# Reshaping a minibinder against a CMP/dCMP deaminase

The target was a zinc-binding CMP/dCMP deaminase from Actinomycetota: MHQETARDVHWLRMAIALSQQARAAGDEPFGALLVGAGGVLLAQERNSVVTDRDVSAHPELKLAVWAGRNLDPEVARLTTMYTSCENCAMCAAAMVWANLGTLVYSLSGTSLTELQGPRHTTMTIRAREIFLHTSRPVEVRGPLIEEEARAVHAGYWA

The starting design was a 90-residue minibinder: MKEEIIKALKEGIEKLEESQKSDDKKEKRKILVEVLKKLEKKGDEVGFDSLRMQKVYGEFAFDEETEELSDEQIENMILVLKSILKKAEA

Here is the predicted structure of the unmutated complex.
Amino acid sequence: MHQETARDVHWLRMAIALSQQARAAGDEPFGALLVGAGGVLLAQERNSVVTDRDVSAHPELKLAVWAGRNLDPEVARLTTMYTSCENCAMCAAAMVWANLGTLVYSLSGTSLTELQGPRHTTMTIRAREIFLHTSRPVEVRGPLIEEEARAVHAGYWA
Amino acid sequence: MKEEIIKALKEGIEKLEESQKSDDKKEKRKILVEVLKKLEKKGDEVGFDSLRMQKVYGEFAFDEETEELSDEQIENMILVLKSILKKAEA
């Protein structure tokens, strides 16, 4: 088994568990974490958009803000965000501003759009596309274990 | 409050740096877990968000079969804590 993939799956399952916690709390089912060089967990977050009444309370944005406040750029560049679902445009841009070097995601933005359906506000631009328009490269891996992440959304967007 | 966090970070970093003089990987892991737990507790007490996000103390390595931390992993955590200290001092 490829060691990098096994590590990615390990961390993504933790992000998915956080997405379950967000949903159980009445928030949108999204979770994420930051892992530093060498595989050290630095931070974790879950969505709180509903409970905080804050459209920006995405786990990925909270983590990017934390990284910008706390990590020197070279440390941030070696830090990976693992997220249950591909970053929206807001959160992808935040990764760039925070100097975070790698994104790994489970549920794709395309799959999320399909789950949400036509009545929900959606954005079609993907994180990979946003990263093509930045002066600093961001490595992207995913989707991985997409069906595990998708399961947390069952019935949520109806 | 800020001075308490700076002191706690400095003490934790010193403890980790001292632990790197040893080859006892189980003891190094124990020391790291102790340092991170103490820092999280202090951060919670004073409301210092930078330390509240480090919650998985013995599971930050992906390789659960050995339950050992590499010297590189401990060094990387020291770098992260120094980053946080630098920002707190500014």

The site combined a target strand around Val40 and Leu42 with helical surfaces around Arg7 and Trp66. A long binder loop reached both helical patches, while binder helix 3 ran from target Gly38, across the exposed hydrophobic strand, to target Asp72.

All structures and binding effects described here were computed, and none was measured. A script chose the changes, and each variant was compared with its parent, the best design up to that point.

## Asp24→Ser, Ser50→Asp, Lys87→Arg

Binder Ser50 hydrogen-bonded to target Trp66 and Asn70, and Lys87 rested against that same asparagine. Asp24 had no lasting contact. Predicted binding was reduced, and the parent stayed. The variant could not be placed reliably, so no contacts were available to explain the loss.

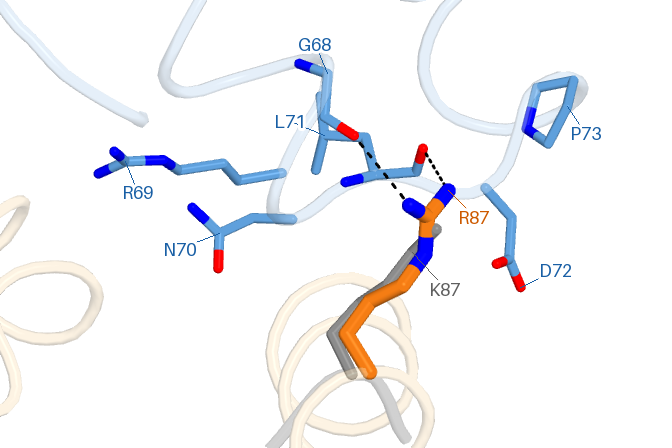
Lys87→Arg near target Arg69, Asn70 and Asp72, with the old side chain gray, the new one orange and target residues blue. Here and below, any dashes link polar atoms that lie close in one sampled model; some don't hold up in repeat predictions, and the text doesn't count them.

## Met53→Ile, Gln54→Met, Val80→Ala, Ser83→Arg

In the binder loop, Met53 grazed target Leu42, Ala43 and Trp66, while Gln54 had no steady partner. On helix 3, Val80 lay against target Leu42 and Ser83 hydrogen-bonded to the target's Asp72 backbone. The set greatly reduced predicted binding and was dropped. No dependable pose emerged; lost hydrophobic bulk at 80 or crowding at 83 may have contributed.

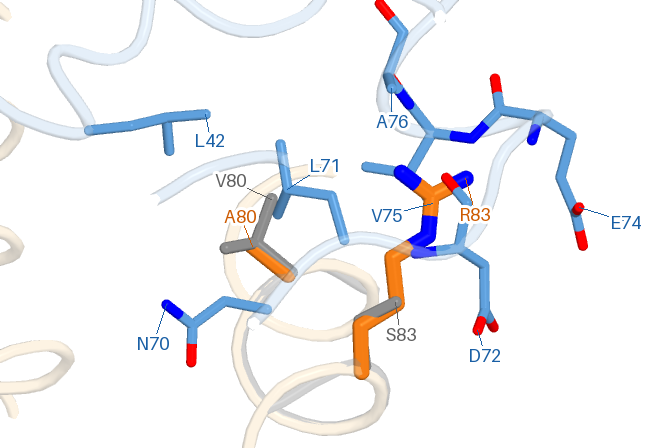
Ser83→Arg and Val80→Ala, overlaid on the parent's pose, near target Leu42, Leu71 and Asp72.

## Phe60→Tyr, Phe62→Tyr, Lys86→Glu

Loop residue Phe60 brushed target Trp11 and the strand, Phe62 leaned on target Arg7, and Lys86 in helix 3 formed a salt bridge with target Asp72. Predicted binding was sharply reduced, leaving the parent in place. The docking was uncertain, though a glutamate facing that aspartate would plausibly be repelled.

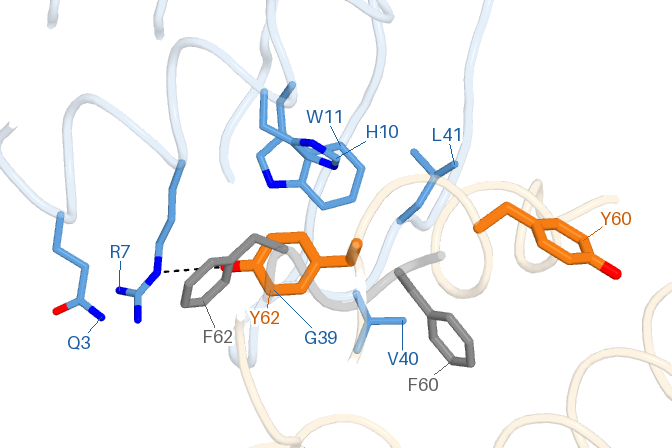
Phe62→Tyr and Phe60→Tyr with target Arg7, Trp11 and Val40.

## Gln54→Arg, Phe60→Glu, Val80→Phe, Ser83→Asp

Binder Gln54 was unengaged and Phe60 touched only lightly, whereas Val80 and Ser83 held target Leu42 and Asp72, respectively. This variant was discarded with much reduced predicted binding and no trustworthy pose. Acids near the hydrophobic strand and target Asp72 were possible causes, as was the bulk at 80.

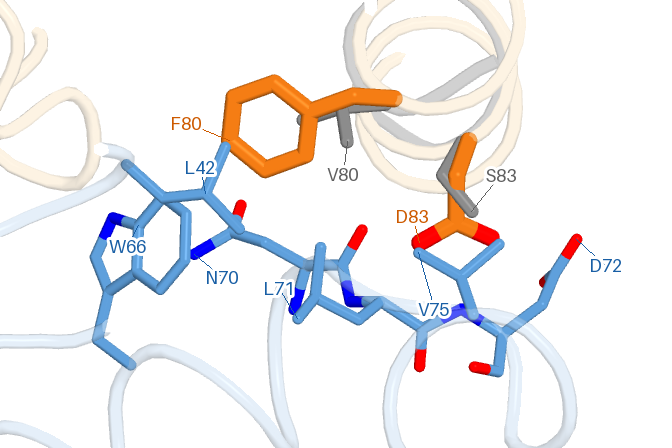
Val80→Phe and Ser83→Asp, overlaid on the parent's pose, near target Leu42, Leu71 and Asp72.

## Val56→Ser, Phe60→Leu, Leu69→Glu, Lys86→Arg

In the loop, Val56 sat against target Met14 and Phe60 skimmed target Trp11. In helix 3, Leu69 lacked a partner and Lys86 paired with target Asp72. Predicted binding improved, and this variant became the parent.

Binder Glu69 formed a salt bridge with target Arg7, Leu60 settled against target Trp11, and Arg86 kept the existing bridge. Ser56 gave up the methionine contact, while binder Glu72 reached target Ala37 and Gly38. The added charge pair and closer leucine fit probably helped, although neither was tested alone.

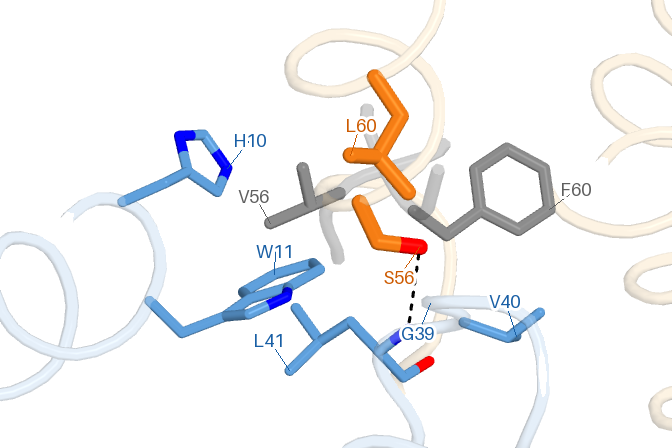
Phe60→Leu and Val56→Ser near target His10, Trp11 and Leu41, with the old binder overlaid on the new pose.

## Ser19→Ala, Gly58→Gln, Lys87→Arg

Neither Ser19 in helix 1 nor Gly58 in the loop engaged the target; Lys87 lay along target Arg69, Asn70 and Leu71. Together the changes improved predicted binding and were carried forward.

Only Arg87 of the new residues made steady contact, adding hydrogen bonds to the backbone of target Arg69 and Leu71 and a salt bridge with Asp72. A guanidinium group can serve several oxygen acceptors at once, making it the likeliest contributor.

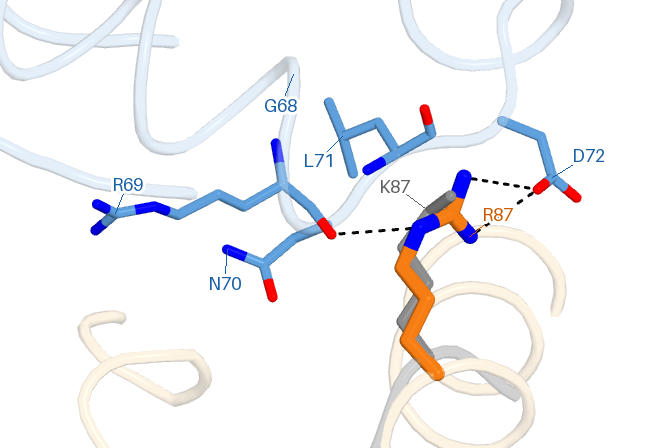
Lys87→Arg with target Arg69, Asn70, Leu71 and Asp72.

## Asp49→Tyr, Glu59→Phe, Gln73→His, Ser83→Lys

Loop residue Asp49 grazed target Trp66, and Glu59 hydrogen-bonded to target His10 while lying against Trp11 and Met14. On helix 3, Gln73 and Ser83 bonded to target Gly38 and Asp72, respectively. Predicted binding was greatly reduced, so the parent was kept. No reliable pose was found, but disrupting hydrogen bonds at both ends of the helix's footprint could account for the loss.

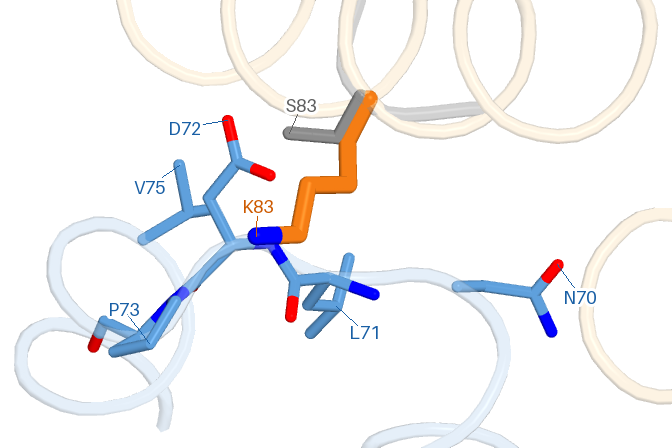
Ser83→Lys, overlaid on the parent's pose, near target Leu71, Asp72 and Val75.

## Glu59→Tyr, Glu65→Val

Both changes fell in the binder loop, where Glu59 contacted target His10, Trp11 and Met14, and Glu65 just reached target Arg7. With improved predicted binding, this variant took over as parent.

Tyr59 made a backbone-to-backbone hydrogen bond with target Leu41, while Val65 remained marginal. Binder Ala61 and Phe62 gained packing against target His10 and Arg7, respectively. Since the new bond used main-chain atoms, the benefit may have come from how the loop sat.

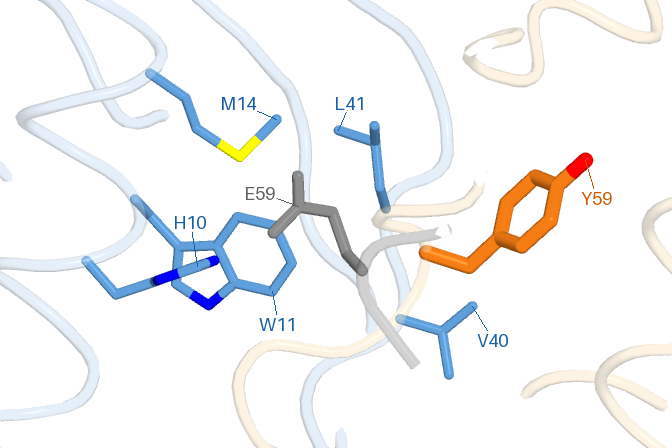
Glu59→Tyr with target His10, Trp11, Met14 and Leu41.

## Leu60→Gln, Ile84→Leu

Binder Leu60 now rested on target Val40, and Ile84 in helix 3 brushed target Asn70. The pair was rejected, with predicted binding strongly reduced. Leu84 packed against the asparagine, but Gln60 lost its hold, and binder Arg52, Ala61 and Phe62 also lost packing. A polar residue at 60 probably loosened the loop.

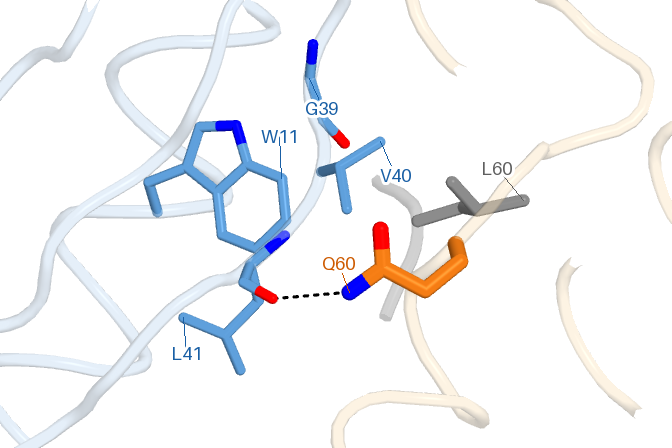
Leu60→Gln near target Trp11, Val40 and Leu41.

## Ala61→Asp, Val65→Thr

In the loop, Ala61 nestled against target His10 and Trp11, and Val65 skimmed target Arg7. Predicted binding was reduced and neither change was kept. Both new residues lacked steady contacts, and binder Ser50 lost its bond to target Trp66, although binder Ser56 and Tyr59 gained packing. A carboxylate was probably ill suited to alanine's aromatic niche.

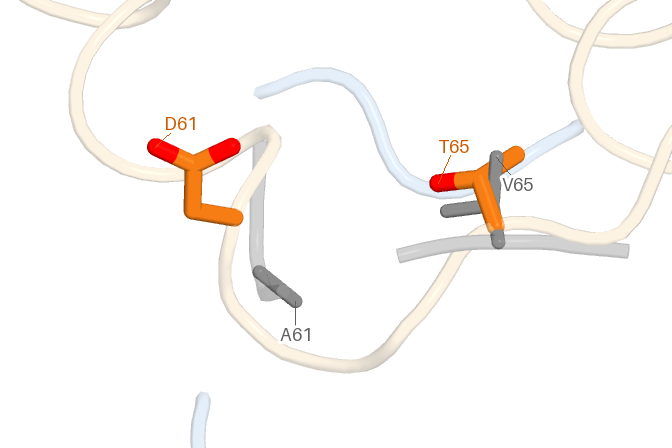
Ala61→Asp and Val65→Thr, with the old binder overlaid on the new pose.

## Phe62→Leu, Glu64→Asp, Leu79→Ile, Arg87→Glu

Binder Phe62 covered target Ala6 and Arg7, while Glu64 and Leu79 grazed target Arg7 and Val75, respectively. Arg87 engaged target Arg69, Asn70 and Asp72. Predicted binding was greatly reduced, and the parent stood.

The binder shifted, leaving Leu62 and Glu87 disengaged and breaking Ser50's hydrogen bonds. New contacts, including Asp64 with target Gln3 and Arg7 and Ile79 with target Leu71, did not compensate. Charge reversal beside target Asp72 was a likely contributor.

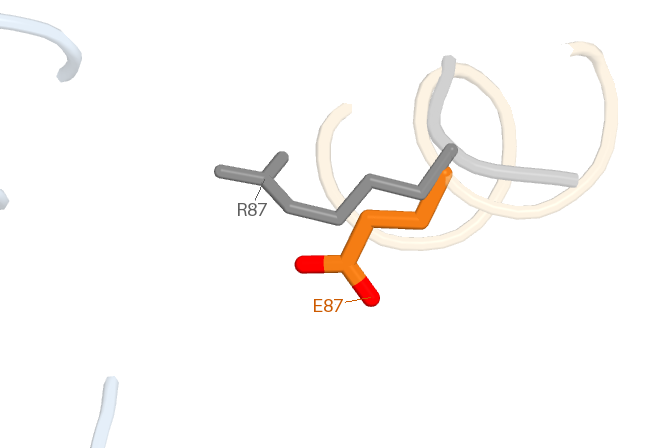
Arg87→Glu, with the old binder overlaid on the new pose.

## Lys25→Ile, Met53→Phe

Lys25 in binder helix 2 had no target partner, and loop residue Met53 lightly touched target Leu41 and Leu42. Predicted binding was essentially unchanged, so the parent was retained. Ile25 stayed unengaged and Phe53 only grazed target Leu42, suggesting that hydrophobicity offered little without close packing.

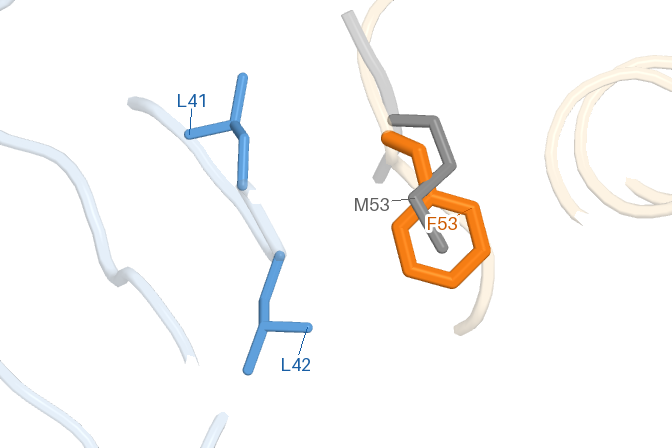
Met53→Phe beside target Leu41 and Leu42.

## Asp49→Pro, Tyr59→Glu, Ser70→Lys

Binder Asp49 brushed target Trp66, Tyr59 paired with the backbone of target Leu41, and Ser70 in helix 3 had no steady contact. The changes sharply reduced predicted binding and were dropped. None of the new residues engaged, the pose moved, and binder Arg52 lost its salt bridge to target Glu45. Either the proline or the glutamate could have reshaped the loop.

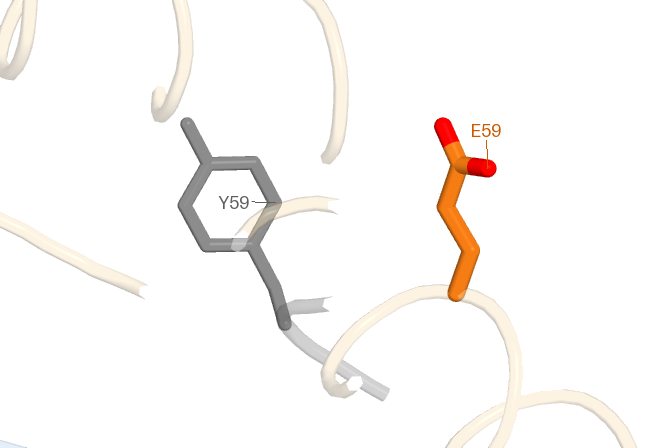
Tyr59→Glu, with the old binder overlaid on the new pose.

## Ser50→Lys, Glu72→Ile, Gln73→Met, Arg87→Asp

Binder Ser50 bonded to target Trp66 and Asn70, Glu72 and Gln73 met target Gly38, and Arg87 bridged to target Asp72. Predicted binding was much reduced, and the parent remained. Without a credible pose the cause was uncertain, but methionine lacks glutamine's hydrogen-bond donor, and position 87 was again acidic.

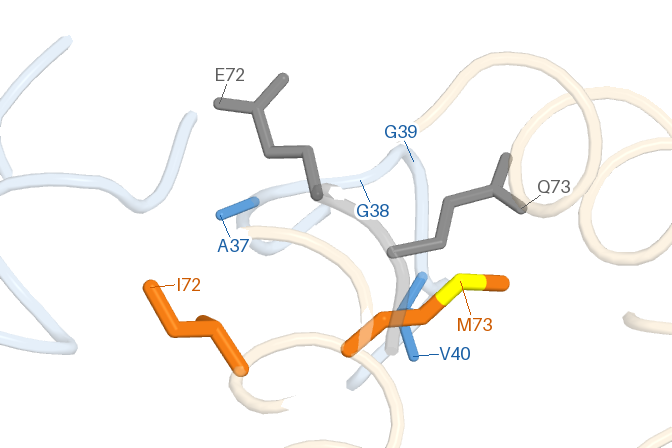
Gln73→Met and Glu72→Ile near target Ala37, Gly38 and Val40.

## Asp24→Ser, Ser50→Asp, Tyr59→Glu

Binder Asp24 had no partner, Ser50 bonded to target Trp66 and Asn70, and Tyr59 to target Leu41. Greatly reduced predicted binding ruled this variant out. Ser24 remained unengaged and Asp50 preserved the hydrogen bonds, but Glu59 lost the strand pairing and merely grazed target His10. That pointed to position 59, although the other two changes had also appeared together in an earlier unfavorable variant.

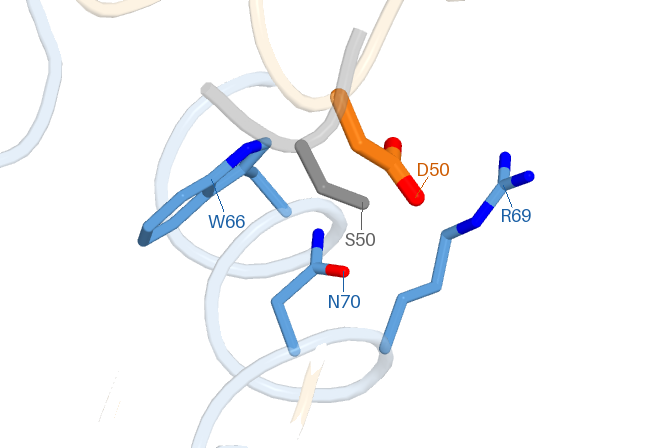
Ser50→Asp with target Trp66, Arg69 and Asn70.

## Ser50→Asn, Arg52→His, Leu60→Phe, Asn76→Gly

Binder Ser50 and Arg52 both contacted target Trp66, with the arginine also bridging to target Glu45. Leu60 rested on target Val40, and Asn76 in helix 3 on target Ala37. Predicted binding was strongly reduced, and the set was discarded.

In a shifted pose, Asn50 bonded to the tryptophan, His52 replaced the salt bridge with a hydrogen bond, Phe60 kept the valine contact, and Gly76 scarcely touched. Binder Ala61, Phe62 and Gln73 lost interactions, so the damage was probably spread across the interface.

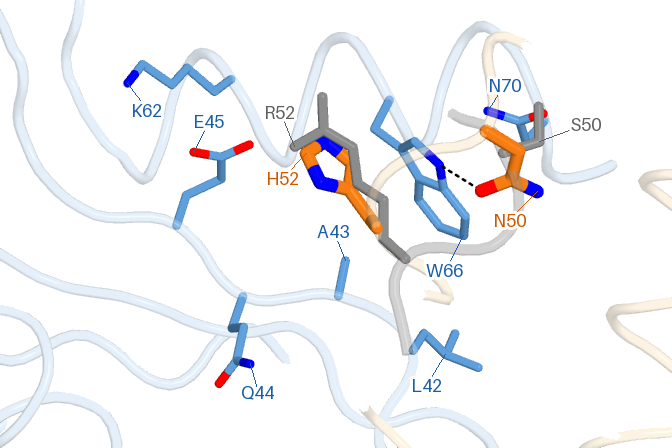
Arg52→His and Ser50→Asn with target Ala43, Glu45, Trp66 and Asn70.

## The resulting design and what the target favored

The best design was the variant that introduced Glu59→Tyr and Glu65→Val: MKEEIIKALKEGIEKLEEAQKSDDKKEKRKILVEVLKKLEKKGDEVGFDSLRMQKSYQYLAFDEVTEEESDEQIENMILVLKSILRRAEA

It also carried Ser19→Ala, Val56→Ser, Gly58→Gln, Phe60→Leu, Leu69→Glu, Lys86→Arg and Lys87→Arg. Its predicted binding was greatly improved over the start, and its interface was modelled with confidence.

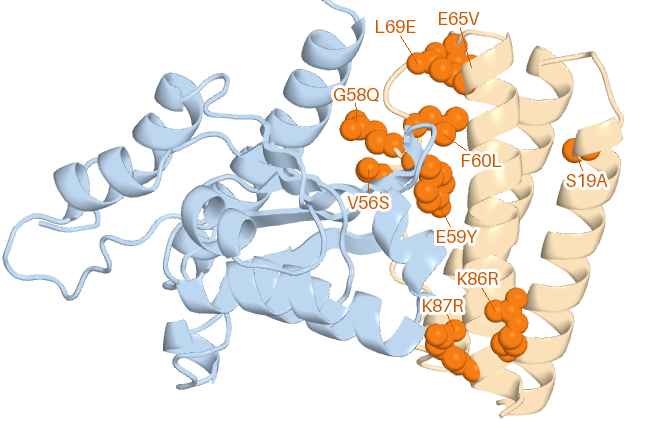
The final complex, with the target pale blue, the binder pale orange and side chains that differ from the start as orange spheres.

Because changes came in groups, preferences at single positions remained inferences. Along helix 3, the predictions favored complementary charges: Glu69 opposite target Arg7, and Arg86 and Arg87 opposite target Asp72. Between them, Gln73 bonded to the target backbone, hydrophobic Met77 and Val80 covered the strand, and position 83 suited a small hydrogen-bonding serine.

In the binder loop, the predictions favored serine at 50, arginine at 52 facing target Glu45, and tyrosine at 59 with its backbone paired to target Leu41. Nonpolar Leu60, Ala61 and Phe62 spanned target Val40, Trp11 and Arg7. The changes to avoid, on these predictions, were acids at 50, 59, 86 or 87, charged residues at 83, and polar side chains at 60 or 61.